# Side-chain substitutions in a minibinder against an Actinomycetes protein

The target is the mycothiol-dependent maleylpyruvate isomerase metal-binding domain-containing protein from Actinomycetes bacterium, possibly just one domain of it.

Target sequence: MEAGPRAWIAALRNSHERLAALVAQMSPAQLTNPSYASEWTTAQVLSHLGSGAELAEFSIAAALVPSGTVDREAFPAVWESWNARSPEQRAADCLTTNEARLDRLEQLSDAELAKCGWISSAPSSTRADC

Starting minibinder: EEEEEEEEEEEEEIEELVEELAKKVKGKSYSEQHDIIKEALKSSPFGAALSYSFSPFGAGEPSPLSILEDMVHIKALELQ

This is the structural model for those sequences.
């Protein structure tokens, strides 16, 4: 079975809504607790999600401009910014940034999605939280 | 069939893959999770559906791989 980009975007929207509900119920202590991931606290997982969403917007913007390119030299500054945030700020900003990514993706026309190559691979690294 | 109904069916299958992977990545490092998710996508029925973005190199973000990874992380947080 094949899935088009709209199905992927819809699935991400549903996941985001569940994340927002989950985060709304987390205490500050829960944000600093170890997560399911062996190396990360919950806040670090959220920071990974948020920085990735921010970097994705760079790629989308570049794909929609003729001869646009992604300035990957700007990526370390994004990672440094996220790594400096408090656990609570990582949680709030993750939701804000992912909402913005979803709003952007949902507003793209079929022609614009085609220009993006239907969503390419992620930027080279999101290891900023490491 | 109606395009809306087909999209909902595709979305449900994506969500099933996400739930399966969220269980597999529990307790794993980031690198291990990335490898598990990437291999699952390559061998899944969605590999053919993702031909425009299946390549490790394509235009723009996000890709189906990056979107899947994010959804798996979110689901894993829900299940922990």
């Amino acid at each position: 079975m094949e899935a088009g980009p709209r199905a992927w975007i819809a699935a991400l929207r549903n996941s985001h809504e569940r994340l927002a509900a989950l985060v709304a119920q987390m205490s500050p202590a829960q944000l600093t607790n170890p997560s399911y991931a062996s190396e990360w606290t919950t806040a670090q997982v959220l920071s990974h999600l948020g920085s990735g969403a921010e970097l994705a917007e760079f790629s989308i913007a570049a794909a929609l401009v003729p001869s646009g390119t992604v300035d990957r030299e700007a990526f370390p500054a994004v990672w440094e910014s996220w790594n400096a945030r408090s656990p609570e700020q990582r949680a709030a900003d993750c939701l804000t940034t992912n909402e913005a990514r979803l709003d952007r993706l949902e507003q793209l026309s079929d022609a614009e999605l085609a220009k993006c190559g239907w969503i390419s691979s992620a930027p080279s690294s999101t290891r900023a939280d490491c | 069939e109606e395009e809306e109904e087909e999209e909902e069916e595709e979305e449900e299958e994506i969500e099933e893959l996400v739930e399966e992977l969220a269980k597999k990545v529990k307790g794993k490092s980031y690198s291990e999770q990335h490898d598990i998710i990437k291999e699952a996508l390559k061998s899944s029925p969605f590999g053919a559906a993702l031909s425009y973005s299946f390549s490790p190199f394509g235009a723009g973000e996000p890709s189906p791989l990056s979107i899947l990874e994010d959804m798996v992380h979110i689901k894993a947080l829900e299940l922990q």

Every structure and binding outcome described here is a computational prediction, not a measurement.

Step 1. What do Ala49Lys/Glu61Val do to the starting binder? Result: Predicted binding is unchanged. Lys49 keeps alanine's contact with target Glu2 and reaches Ser120. In a binder loop, Val61 still touches target Ser59, adding Ala56 and a backbone hydrogen bond with Cys116. These extra contacts bring no clear gain, so the starting design remains the running best.

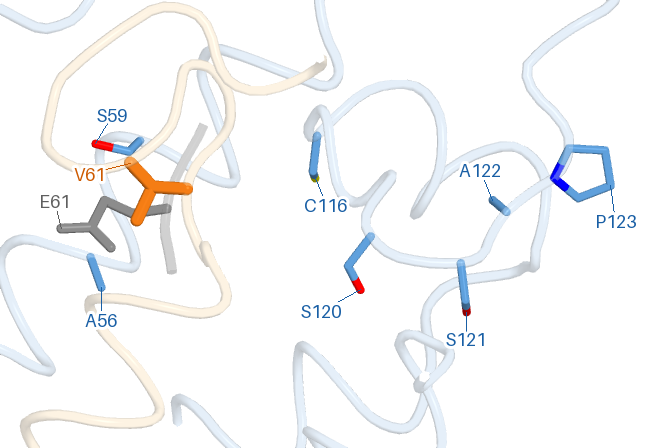
Glu61Val near target Ala56, Ser59 and Cys116, with the old side chain gray, the new one orange and target residues blue. Dashes in these pictures mark polar contacts in a single prediction; only those that persist from model to model count as bonds in the text.

Step 2. How does the binder fare with Ser29Thr/Leu77Phe? Result: It ranks worse. Thr29 rests against target Glu39 but loses the backbone hydrogen bond to Ser38. In the binder's fourth helix, Leu77 lay against target Tyr36 and Val45; phenylalanine leaves Val45 and extends to Leu19, Met26, Thr42 and Leu46. Binder Gln80 loses its hydrogen bond to target Thr42, suggesting that the ring crowds this site.

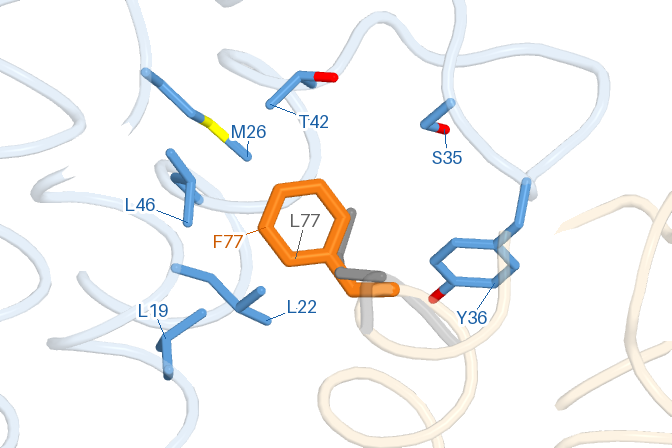
Leu77Phe among target Leu19, Met26, Tyr36, Thr42 and Leu46.

Step 3. What happens with Val25His/Ala76Gln? Result: The pair is predicted to diminish binding. Both original residues touch target Tyr36. Gln76 still does, but His25 has no stable contact, and binder residues 27 to 29 lose their backbone hydrogen bonds to target Tyr36 and Ser38. One or both larger side chains may push that loop away.

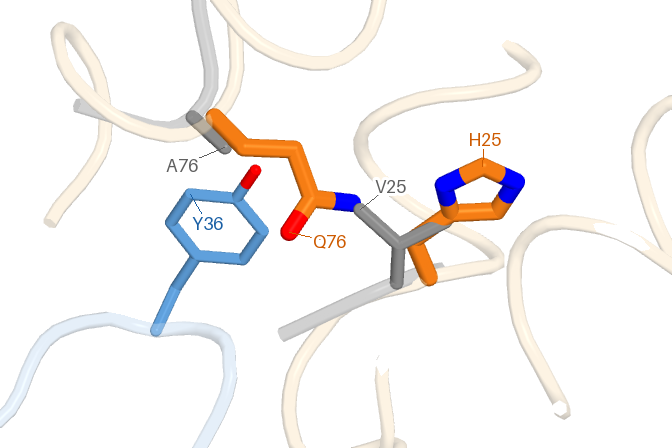
Ala76Gln and Val25His around target Tyr36.

Step 4. What is the effect of Gly58Ser/Met71Leu? Result: Both are predicted to be tolerated, though neither is kept. Binder position 58 makes no lasting contact either way. Met71, in the fourth helix, lies against target Trp8, Ala11, Leu12 and Ser15. Leucine gives up only Ser15, and its similar aliphatic character probably suits this largely nonpolar patch.

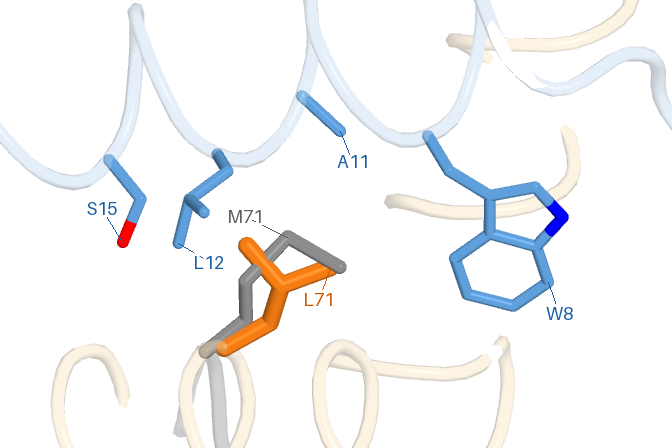
Met71Leu beside target Trp8, Ala11, Leu12 and Ser15.

Step 5. Do Tyr52His/Gly60Arg, both in a binder loop, make a difference? Result: The design ranks about the same. Tyr52 only grazed target Gly117, whereas histidine settles against Gly117 and Ile119. Arg60 merely brushes target Ser59, as glycine did, along with Cys130. Binder Pro62 loses target Ile60, so gains and losses may cancel.

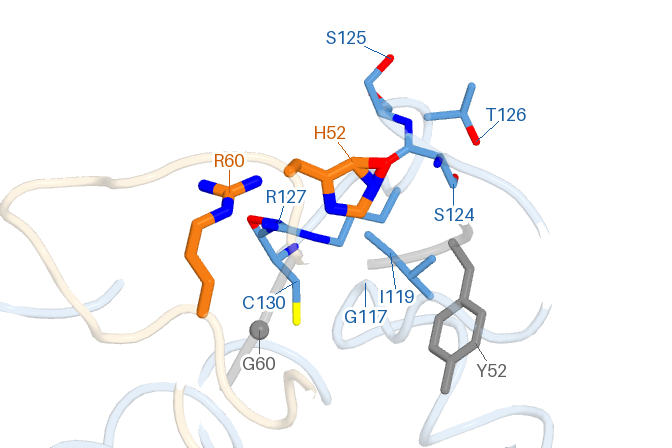
Tyr52His and Gly60Arg near target Gly117, Ile119 and Cys130, with the old binder overlaid on the new pose.

Step 6. What about Glu13Leu/Ile67Thr? Result: Predicted binding holds steady. Leu13, in the first helix, touches target Met1 as glutamate did. Thr67 retains isoleucine's contact with target Leu12 and adds Trp118. Threonine is more polar but also beta-branched, which may let it fill a similar space.

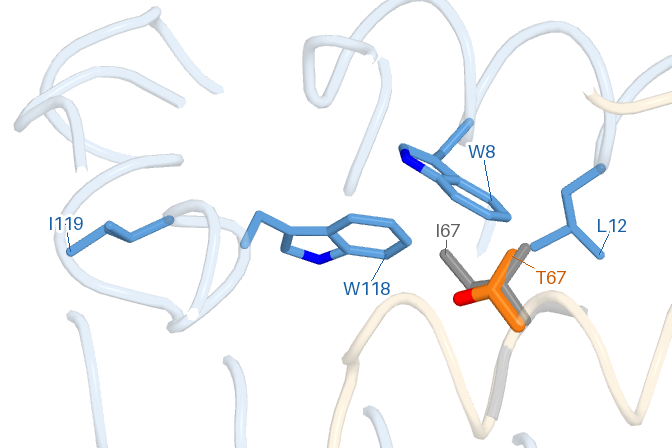
Ile67Thr near target Trp8, Leu12 and Trp118.

Step 7. How do Glu61Lys/Met71Phe compare with the running best? Result: They are predicted to be severely damaging. Lys61 reverses the charge and keeps only a glancing contact with target Ser59. Phe71 meets the same target residues as methionine, but binder Pro64 loses target Trp8, and binder Glu11 loses its hydrogen bond to target Asn14. A rigid ring may fit poorly between the helices, although the lysine could also be responsible.

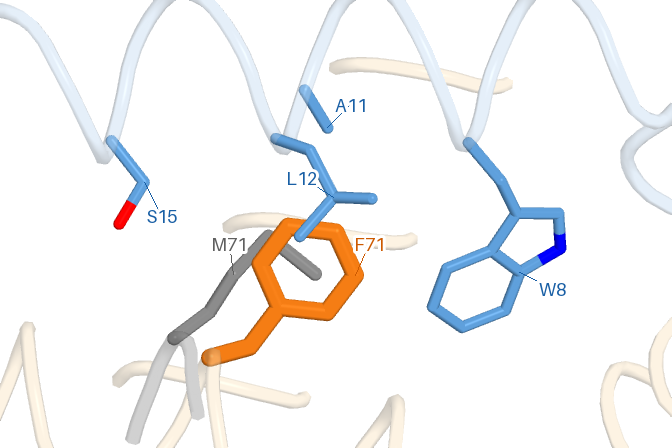
Met71Phe against target Trp8, Ala11, Leu12 and Ser15.

Step 8. Where do Lys28Phe/Phe46Trp leave the design? Result: Its ranking hardly moves. Phe28 preserves lysine's hydrogen bond with target Ser38, a backbone interaction that needs no particular side chain. Trp46 stays on target Trp8 but leaves Ala3. The pose shifts, and binder Tyr30 gains a hydrogen bond to target His48.

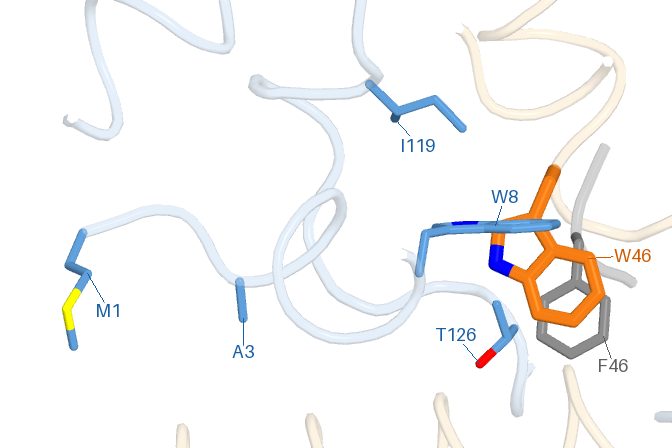
Phe46Trp near target Ala3 and Trp8.

Step 9. What follows from Ser29Phe/His73Thr? Result: Predicted binding is unchanged. Phe29 trades the backbone hydrogen bond to target Ser38 for packing against Ser38 and Glu39. Thr73, in the fourth helix, keeps target Leu49 but loses histidine's hydrogen bond to Tyr36. Neither bond seems essential, which makes Leu77Phe the likelier culprit in step 2.

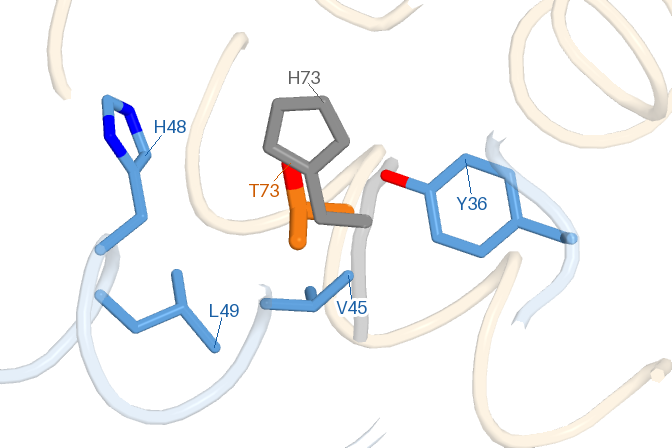
Ser29Phe's partner substitution, His73Thr, near target Tyr36 and Leu49.

Step 10. How does the binder respond to Gln33Ile/Pro62Val? Result: The pair is predicted to boost binding. In the second helix, Gln33 scarcely reached target Tyr36 and Ala37, while isoleucine packs against both. Loop residue Val62 extends proline's contact with target Ile60 to Ala56 and Leu105, and nearby binder Ala59 gains target Phe75 and Trp79. Better nonpolar packing is a plausible cause, though the credit cannot be divided. Both substitutions enter the running best.

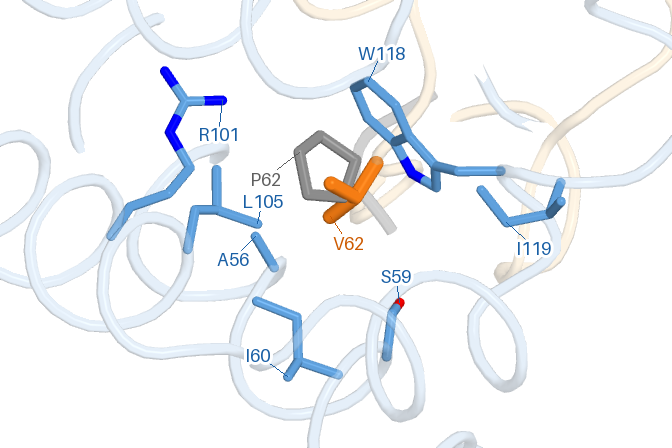
Pro62Val among target Ala56, Ile60 and Leu105.

Step 11. What do Phe46Gly/Pro56Glu do to this design? Result: They are predicted to be tolerated, with no gain worth keeping. Removing the ring at binder position 46 gives up target Ala3 and Trp8, leaving faint contacts with Met1 and Glu2. Position 56 has no stable contact before or after. The contacts do not explain why losing the ring costs so little.

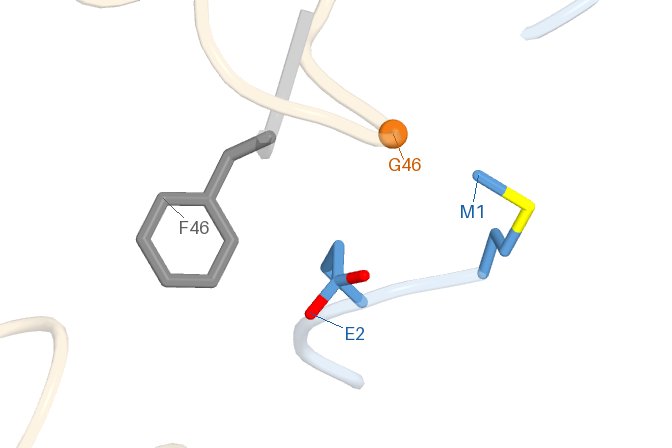
Phe46Gly near target Met1 and Glu2, with the old binder overlaid on the new pose.

Step 12. What is the outcome of Glu3Asp/Met71His? Result: Predicted binding is reduced. Binder position 3 stays clear of the target. His71 retains target Ala11 and Ser15 but loses Trp8 and Leu12, both of which leucine kept. This points to position 71, where the polar ring appears to be a poor replacement for an aliphatic chain.

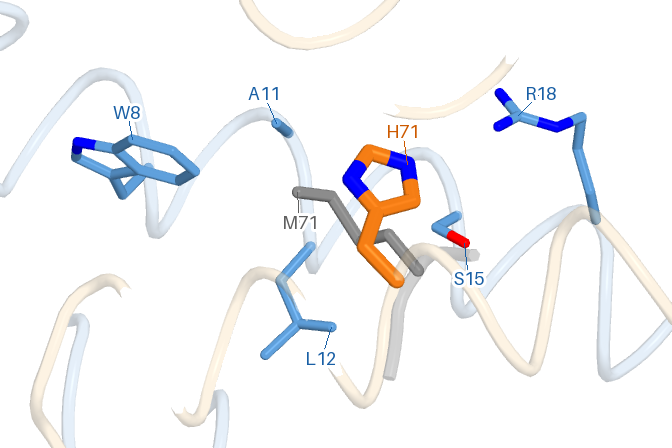
Met71His beside target Trp8, Ala11, Leu12 and Ser15.

Step 13. Do Ser29Asp/Ala59Val alter the picture? Result: The design ranks level with the running best. Asp29 keeps the backbone hydrogen bond to target Ser38, despite placing a negative charge near Glu39. Val59 holds on to target Trp79 but loses Phe75. Both loop positions seem to allow some variety.

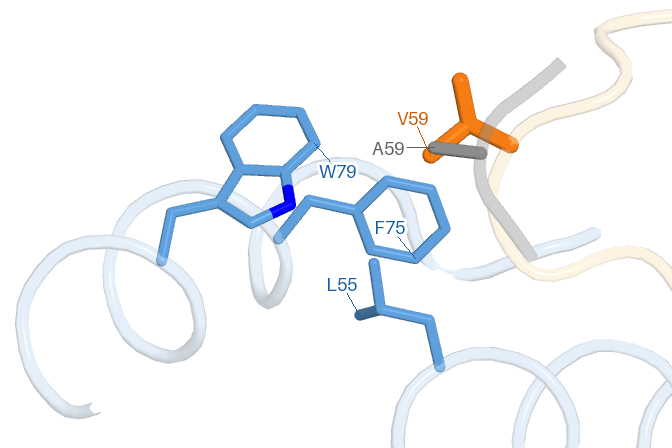
Ala59Val near target Phe75 and Trp79.

Step 14. What comes of Glu3Ala/Glu7Ala in the first helix? Result: No change in binding is predicted. Position 3 again makes no stable contact. Binder Glu7 rested against target Arg6, while alanine only skims target Ala7. Both glutamates appear dispensable, which further implicates His71 in step 12.

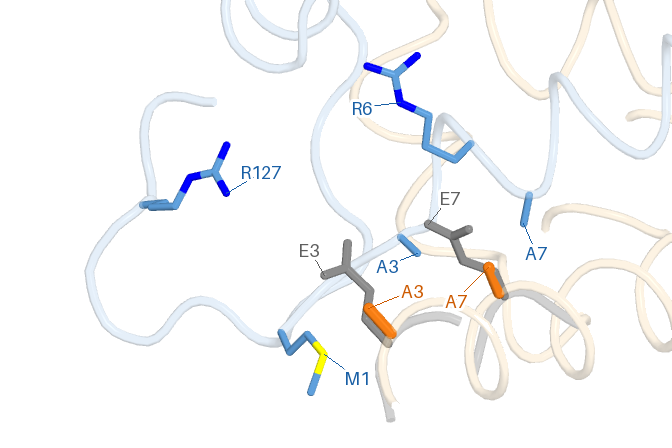
Glu7Ala and Glu3Ala near target Arg6 and Ala7.

Step 15. How do the loop substitutions Tyr52Phe/Ser53Ala fare? Result: Each removes a hydroxyl, and predicted binding stays about the same. The ring at binder position 52 moves from target Trp118 to Gly117, and Ala53 loses serine's slight contact with Gly117. Neither hydroxyl seems to contribute much.

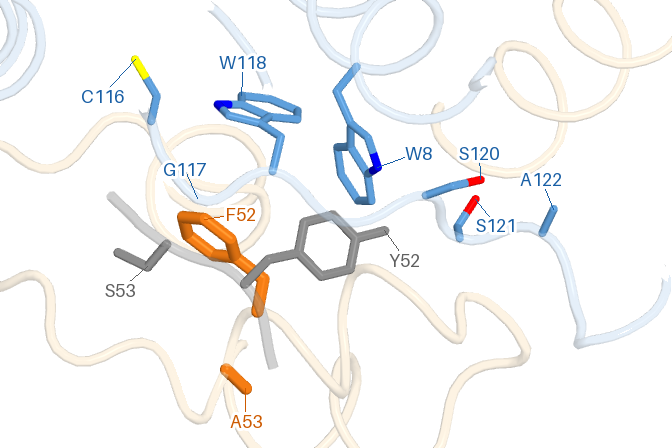
Tyr52Phe and Ser53Ala near target Gly117 and Trp118.

Step 16. What happens with Ala48Glu/Pro64Ser? Result: The pair is predicted to be tolerated but offers no advantage. Glu48 loses alanine's marginal contact with target Glu2. In the fourth helix, Pro64 lay against target Trp8 and Trp118; serine keeps only Trp8 and hydrogen-bonds to it. The pose shifts and binder Ala59 leaves target Phe75 and Trp79, so the new bond may just offset lost packing.

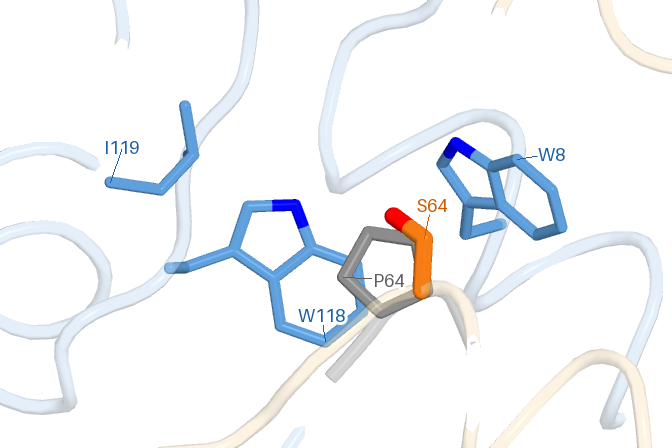
Pro64Ser beside target Trp8 and Trp118.

Step 17. What is the effect of Glu10Leu/Tyr30Glu? Result: Predicted binding is improved. Leu10, in the first helix, keeps target Ala3 and exchanges a hydrogen bond to the Gly4 backbone for contact with Met1. In the second helix, Glu30 keeps target Trp40, loses His48 and gains a backbone hydrogen bond to Glu39. Either the nonpolar contact or the new bond could account for the gain, and both substitutions are carried forward.

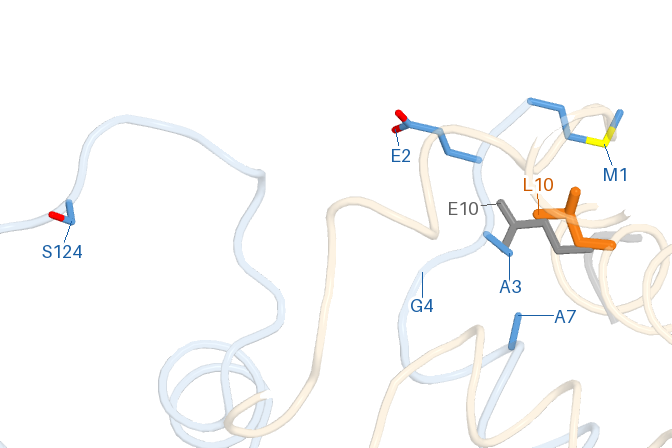
Glu10Leu near target Met1, Ala3 and Gly4.

The best design overall comes from step 17. It carries Glu10Leu/Tyr30Glu/Gln33Ile/Pro62Val, ranks better than the start and has a confidently predicted interface.

Final minibinder: EEEEEEEEELEEEIEELVEELAKKVKGKSESEIHDIIKEALKSSPFGAALSYSFSPFGAGEVSPLSILEDMVHIKALELQ

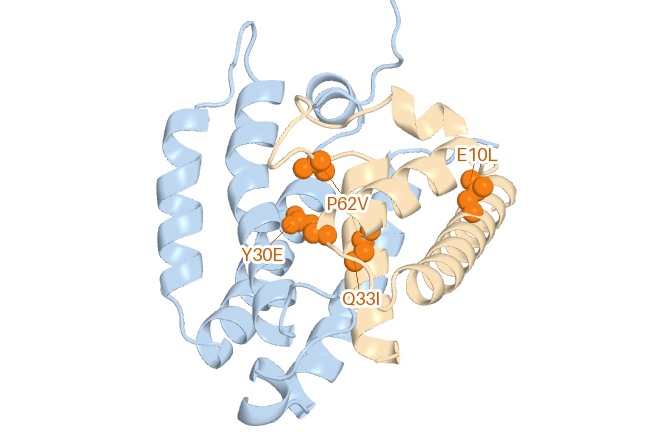
The final complex, with the target pale blue, the binder pale orange and side chains that differ from the start as orange spheres.

What does this target want from a binder? The predictions favor aliphatic side chains on its nonpolar patches: binder Ile33 on target Tyr36 and Ala37, Val62 on Ala56, Ile60 and Leu105, and Leu10 on Met1 and Ala3. These arrived in paired substitutions, as did Glu30 beside target Trp40, so their individual value is uncertain.

The binder's fourth helix carries much of the modelled interface. Methionine or leucine suits position 71, against target Trp8 and Leu12, and leucine suits position 77, against Tyr36 and Val45. Salt bridges from binder Asp70 to target Arg101 and from Glu78 to Arg18 persist in the final design, though neither was tested by substitution. Binder residues 27 to 30 hold the target's Tyr36 to Glu39 loop largely through backbone hydrogen bonds, with Val25 and Ala76 flanking Tyr36.

The predictions argue against rings at binder positions 71 and 77, against enlarging 25 and 76 together, and possibly against lysine at 61. Positions 3, 7, 28, 46 and 52 look forgiving, and extra contacts alone do not guarantee better predicted binding.